# Tuning a minibinder against a SnoaL-like protein

The target was a SnoaL-like domain-containing protein from Actinomycetes.

Target sequence: MTDTTRTGAGFDATYLSTWTEPDAGKRLALIEQMWAPHGSLHISSPALTLTGTADIAEHINRVHNDRIAGNGLTFSYDQRMESGDALLLRWSMTAPSGEVAGRGIDTVFRDVDGKVTRAYMFMGVN

Starting binder sequence: SLNFDFSNFSEEDKRELREDLEAFVEFYESGEFEPRGYAPTPEQRRDARLIYELFSQMLEQLQ

The predicted pose of the binder on its target:
């Protein structure tokens, strides 16, 4: 079993794996581990609000299958800023060619147990 | 400064986002971050200021 931490780089790696883990069942388990049960994911483009881990996982499955697995895009965090409940993660999607296909910022709020309660994904922020 | 695209968010999503941003901004402006009995590290101070500046920009752009 992979050791998972709730702080710093450990949180970031585990949170990223909710998108990048190849097995859908394992992605769901990671999402249930990382997200508060009532948590919501808000996406700027297309505009979506997903509440609860089942709906969040269903959306992540679509993105994983289409962008990551399907198109070979890799997803990585380039910068982090953290204060109190707020965590900001700047991300890049990279094509198989090595070219950056997109950038954005995730603005993540966590509860006292470190579980994600609200996340706002801003696409196209450089 | 960064430009954020809020044009596709519903009015409800904008309201929820504004509440989250305002909670942080009000907490930061209150000064309670530093008076809580522990001096933050230089890195923690920098991150708090950068987030405050970004959240303030988002709030201006949400109008």
């Amino acid at each position: 079993m992979t050791d998972t931490t709730r702080t710093g780089a450990g949180f970031d790696a585990t949170y990223l794996s909710t998108w990048t883990e190849p097995d859908a069942g394992k992605r769901l388990a990671l999402i249930e581990q990382m997200w508060a049960p009532h948590g919501s994911l808000h996406i700027s483009s297309p505009a979506l609000t997903l509440t609860g881990t089942a709906d969040i996982a269903e959306h992540i499955n679509r993105v994983h299958n289409d962008r990551i697995a399907g198109n070979g895009l890799t997803f990585s965090y380039d910068q982090r800023m953290e204060s109190g409940d707020a965590l900001l993660l700047r991300w890049s999607m990279t094509a198989p060619s090595g070219e950056v296909a997109g950038r954005g910022i995730d603005t993540v709020f966590r509860d006292v147990d470190g579980k994600v309660t609200r996340a706002y994904m801003f696409m196209g922020v450089n | 400064s960064l430009n954020f695209d809020f044009s596709n968010f519903s009015e409800e999503d904008k309201r929820e986002l504004r509440e989250d941003l305002e909670a942080f901004v009000e907490f930061y402006e209150s000064g309670e971050f530093e008076p809580r009995g522990y001096a933050p590290t230089p890195e923690q101070r920098r991150d708090a200021r950068l987030i405050y500046e970004l959240f303030s920009q988002m709030l201006e752009q949400l109008q």

All structures and outcomes here were computed, not measured, with each effect judged by comparing predicted interfaces.

## 1. N to V at position 8

This mutation was predicted to be neutral. N8, in a binder loop, rested against target A47, and valine reached target S44 as well. The extra contact brought no clear advantage, so the starting design remained the parent, the sequence on which the next variant was built.

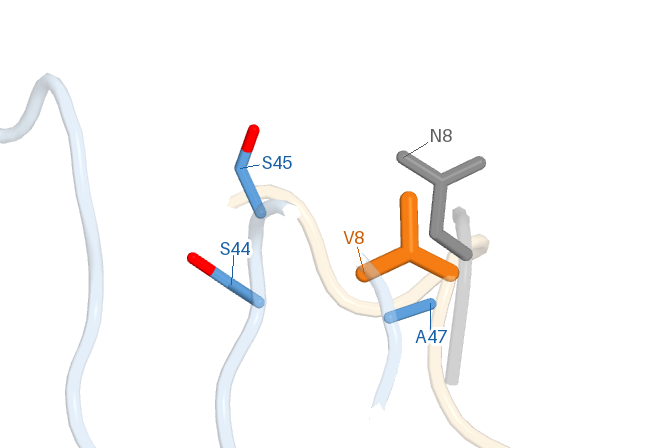
N to V at position 8 beside target S44, S45 and A47, with the old side chain in gray, the new one in orange and target residues in blue. In every panel, a dashed line is a polar contact in that particular model; the text goes by what most predictions agree on, which may be fewer bonds.

## 2. L to M at position 50

The variant scored above the parent and replaced it. From the binder's second helix, both leucine and methionine packed against target M81. Since the partner was unchanged, the longer, more flexible methionine may simply have fitted it more comfortably.

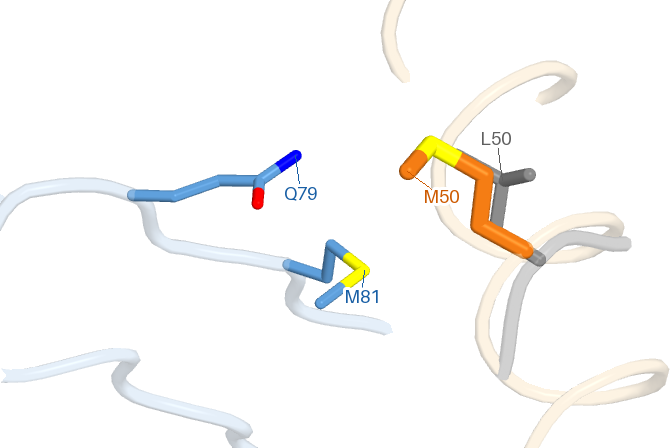
L to M at position 50, with target Q79 and M81.

## 3. F to L at position 9 and F to L at position 55

The pair underperformed in silico and was dropped. Binder loop residue F9 had covered target H42, I43, S44 and F122, while F55 in the second helix lay against target A86, L88, T107 and F109. The variant docked differently, with L9 on target V125 and L55 only grazing target L88. The smaller leucines may have failed to hold the original arrangement, though neither was tested alone.

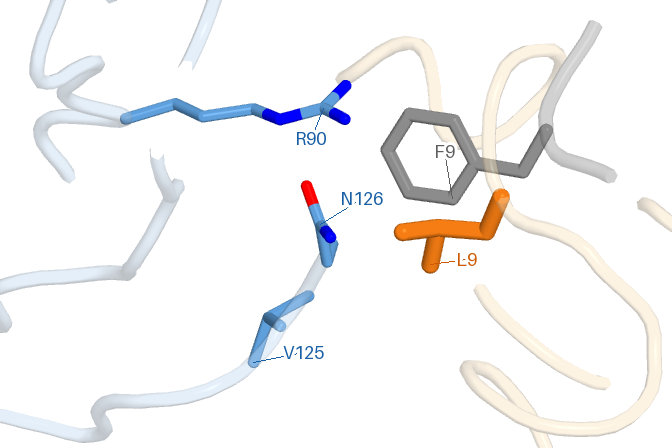
F to L at position 9, with the old binder laid onto the new pose near target R90, V125 and N126.

## 4. I to R at position 51

This mutation was predicted to be strongly deleterious and was not kept. I51, in the binder's second helix, had nestled among target M81, E82, S83 and L88. With arginine, the binder could not be placed reliably. A long, charged side chain probably suited the greasy surface of target M81 and L88 poorly.

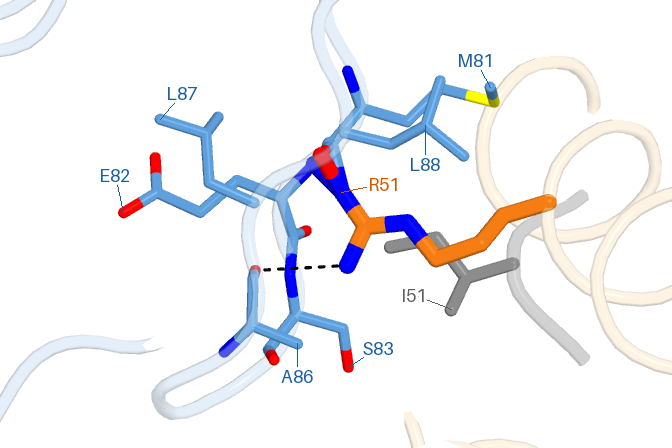
I to R at position 51, with target M81, E82, S83, A86 and L88.

## 5. F to I at position 6

The variant scored far below the parent and was discarded. Binder loop residue F6 had leaned on target F122, whereas the isoleucine version yielded no trustworthy binding geometry. This suggested that the loop depended on a meeting of aromatic rings that a shorter, branched side chain could not reproduce.

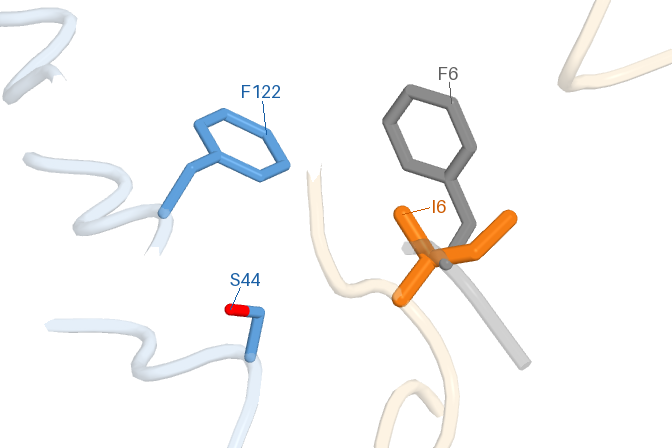
F to I at position 6, with the variant laid onto the parent's pose beside target S44 and F122.

## 6. D to I at position 47

This change was expected to reduce affinity, so the parent stayed. In the binder's second helix, D47 had touched target M81 and hydrogen-bonded to the backbone of target E82. Isoleucine kept the packing, but its nonpolar side chain could not make the bond, a likely reason for the decline. Binder L54 also lost contact with target M81.

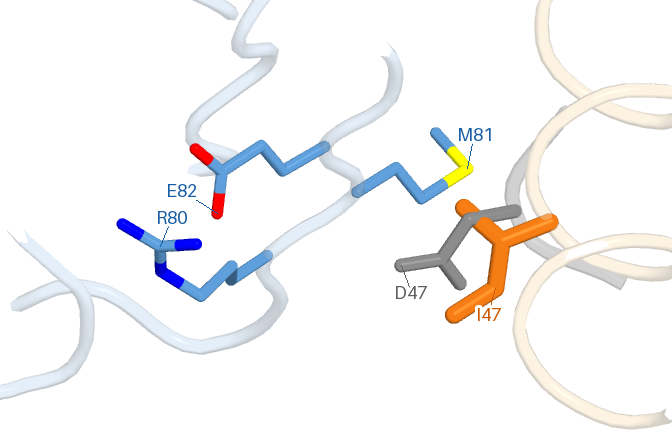
D to I at position 47, with target R80, M81 and E82.

## 7. N to G at position 8

Glycine was predicted to be beneficial and was carried forward. Where asparagine had rested on target A47, G8 only brushed target S44 and A47, so the contacts did not explain the gain. Glycine can adopt backbone angles that are harder for asparagine and especially valine, and it may have relaxed the binder loop.

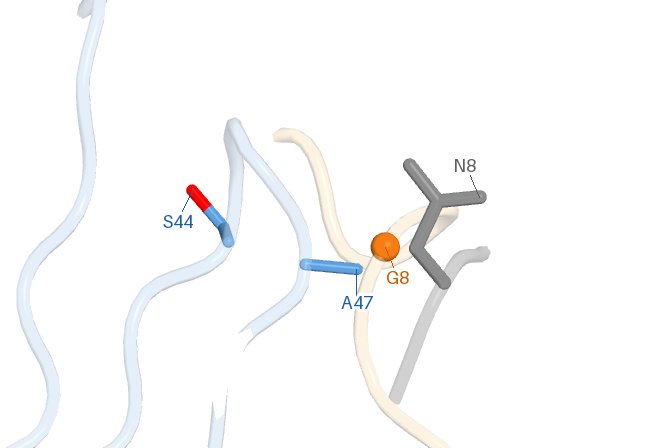
N to G at position 8, with target S44 and A47.

## 8. F to L at position 33 and L to I at position 54

Together these outperformed the parent in silico, and both were kept. Binder loop residue F33 had skimmed target S83, and L33 made no lasting contact. In the second helix, I54 retained leucine's partners, target M81 and L88, while binder M58 gained a contact with target F122. Subtle repacking along that helix may have helped, but neither mutation could be credited separately.

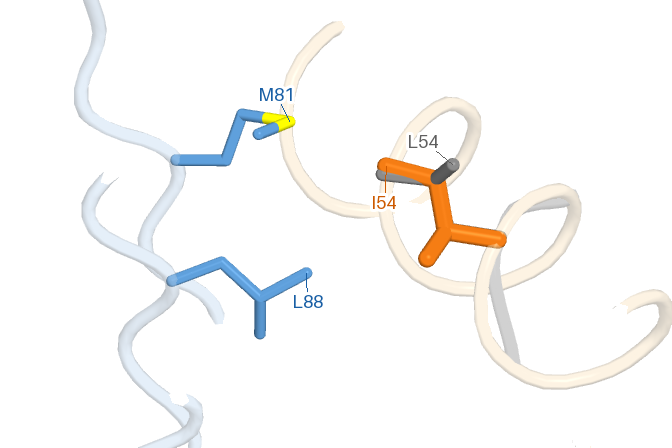
L to I at position 54, with target M81 and L88.

## 9. P to K at position 35

The variant scored level with the parent and was not adopted. Neither proline nor lysine at this binder loop position engaged the target consistently, which probably explained why such different chemistry was tolerated.

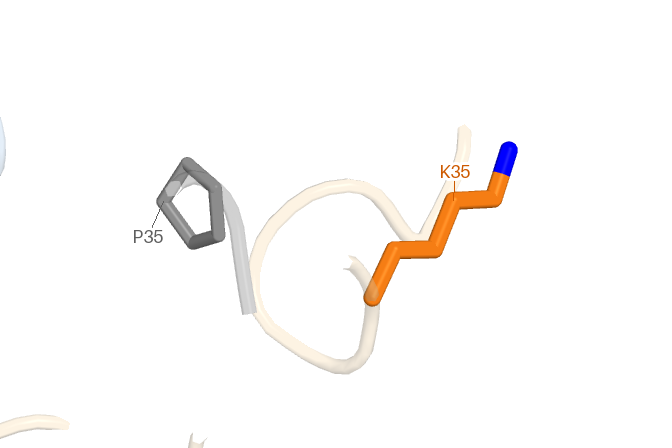
P to K at position 35, with the old binder laid onto the new pose.

## 10. N to E at position 3 and A to P at position 48

The pair was predicted to be deleterious and was set aside. Binder loop position 3 stayed in faint contact with target G124 and V125. In the second helix, P48 pressed against target S83, which alanine had only grazed. Proline lacks the backbone hydrogen used in helical bonding and may have strained the helix, although the new charge at position 3 could also have contributed.

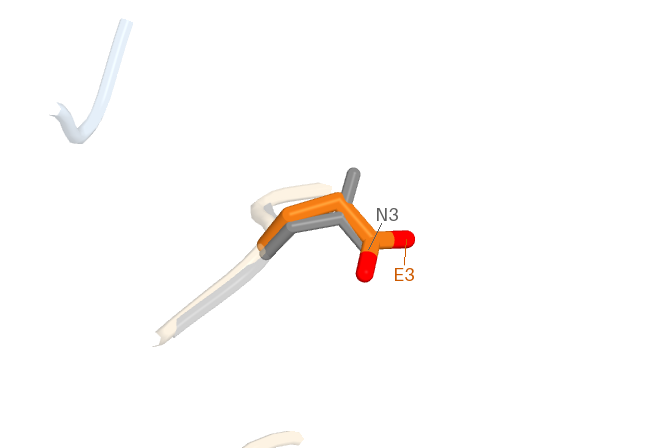
N to E at position 3, with no target residue near enough to draw.

## 11. N to V at position 3 and F to Q at position 24

This variant was expected to reduce affinity sharply and was rejected. Valine, like asparagine, hardly reached target G124 and V125. In the binder's first helix, F24 had spanned target S83 and A86, but Q24 kept only the latter. Trading a broad ring for a polar amide seemed the likelier cause, though the mutations were not separated.

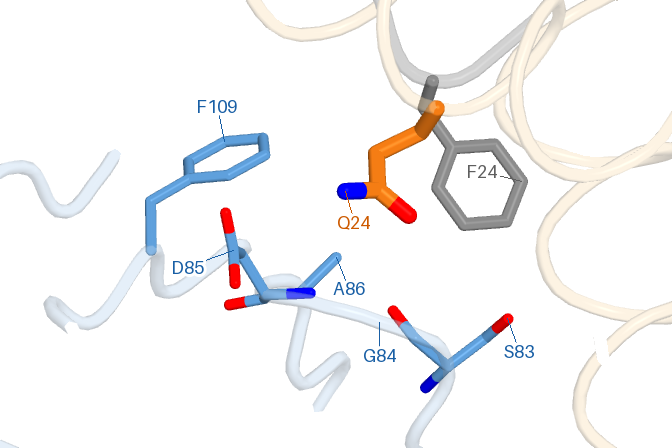
F to Q at position 24, with target S83, G84, D85, A86 and F109.

## 12. P to A at position 40

The predicted effect was neutral, leaving the parent unchanged. This binder loop position had no persistent target contact with either residue. Nearby, binder Y38 settled against target G84, without any evident benefit.

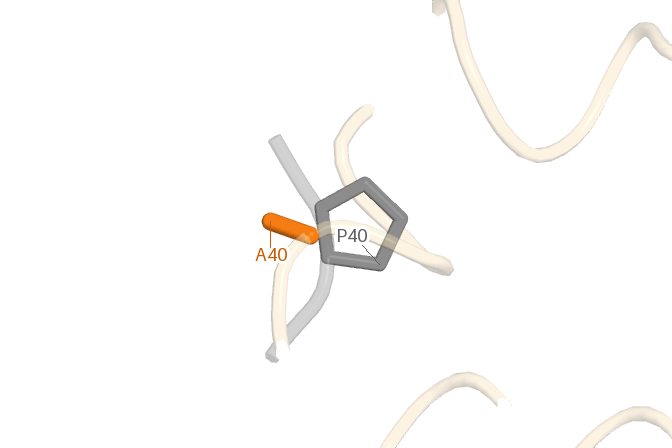
P to A at position 40, with no target residue near enough to draw.

## 13. A to M at position 48

Methionine scored below the parent and was not retained. Like alanine, it made only glancing contact with target S83. Elsewhere, the hydrogen bond from binder D20 to target Y120 disappeared, suggesting that extra bulk on the second helix disturbed how the first helix sat.

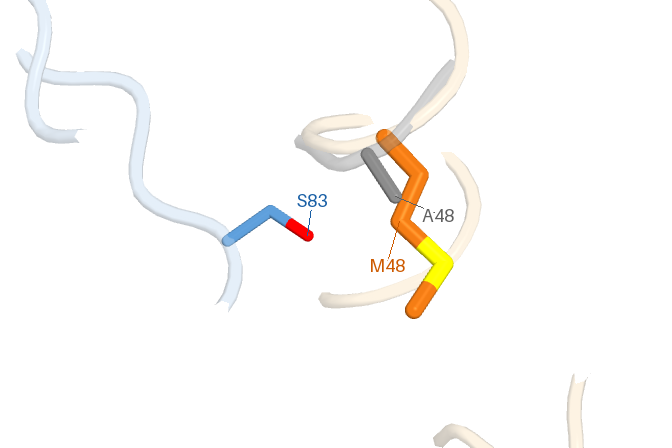
A to M at position 48, with target S83.

## 14. A to Y at position 48 and M to A at position 50

The combination underperformed badly in silico and was dropped. Neither new residue held a target contact, so the second helix gave up its light touch on target S83 from position 48 and its packing on target M81 from position 50. The binder shifted, losing hydrogen bonds from its D13 to target H42 and its D20 to target Y120. Both added bulk and lost packing plausibly contributed.

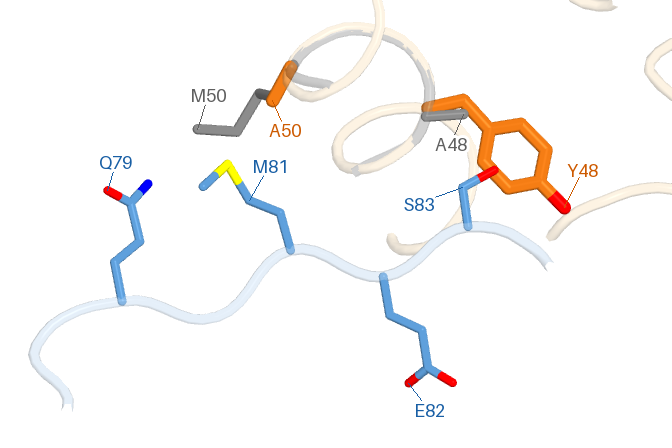
M to A at position 50 and A to Y at position 48, with target Q79, M81, E82 and S83.

## 15. L to Q at position 2 and D to S at position 5

These mutations were predicted to be deleterious, and neither was kept. In the binder's opening loop, Q2 still lay against target V125, and position 5 remained at the fringe of target S44 and F122. Binder G8 even gained a backbone-to-backbone hydrogen bond with target S44. The contacts gave no clear explanation, though polar glutamine may have been a poorer partner for valine.

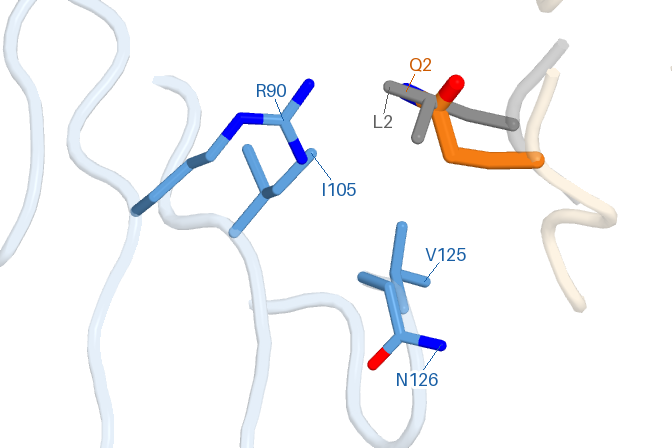
L to Q at position 2, with target R90, I105, V125 and N126.

## 16. D to Q at position 13 and A to Y at position 48

The variant scored far below the parent, which stayed in place. In the binder's first helix, Q13 preserved aspartate's hydrogen bonds to target H42 and T49 and added packing against both. Y48 sat more firmly on target S83 than alanine had. Yet binder D20 again lost its hydrogen bond to target Y120. That recurring loss pointed toward bulk at position 48, without ruling out a cost from glutamine.

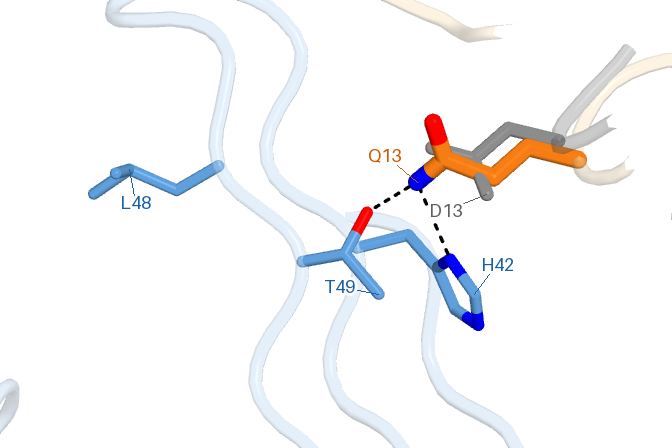
D to Q at position 13, with target H42, L48 and T49.

## 17. D to S at position 13 and F to T at position 55

This pair was expected to enhance affinity and became the parent. Binder S13 kept the hydrogen bonds to target H42 and T49 and also packed against the histidine. T55 gave up phenylalanine's contacts with target A86, L88, T107 and F109. Meanwhile, the backbones of binder E16 and L17 gained hydrogen bonds to target Y120, and binder F27 met target G84. The smaller side chains may have let the first helix settle closer, but their individual effects were unresolved.

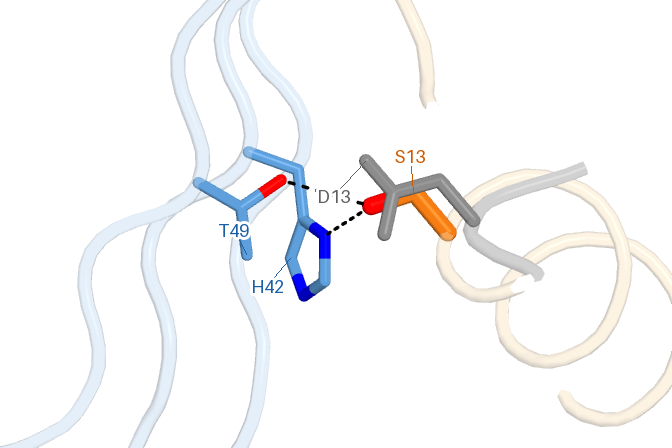
D to S at position 13, with target H42 and T49.

## The resulting design

Variant 17 was the best overall and scored far above the starting design. It carried G8, S13, L33, M50, I54 and T55.

Final binder sequence: SLNFDFSGFSEESKRELREDLEAFVEFYESGELEPRGYAPTPEQRRDARMIYEITSQMLEQLQ

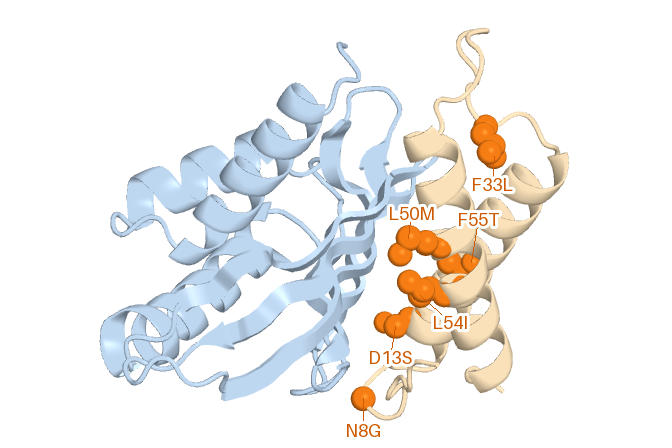
The whole final complex, with the target in pale blue, the binder in pale orange and side chains that differ from the start as orange spheres.

## What this target wants from a binder

In the binder's opening loop, the predictions favored hydrophobic side chains: L2 and F4 against target V125, and the rings of F4, F6 and F9 around target F122. The clearest case for an aromatic was at position 6. Position 8 did best with glycine, despite making little contact.

Along the first helix, the favored design combined polar bonds with packing. A small hydrogen-bonding residue at position 13 met target H42 and T49, while the acidic D20 formed a salt bridge with target R118 and a hydrogen bond with target Y120. The binder backbone at positions 16 and 17 bonded to that same tyrosine, and the rings of F24 and F27 covered target S83, G84 and A86.

On the second helix, the predictions favored nonpolar M50, I51 and I54 over the patch formed by target M81 and L88, with binder D47 bonding to the target backbone at E82 and binder M58 reaching target F122. A ring at position 55 was dispensable, at least alongside S13.

The predictions argued against isoleucine at binder positions 6 and 47, arginine at 51 and bulky replacements for alanine at 48. Paired mutations gave more tentative warnings against proline at 48, smaller residues at 9 or 50, and polar residues at 2 or 24.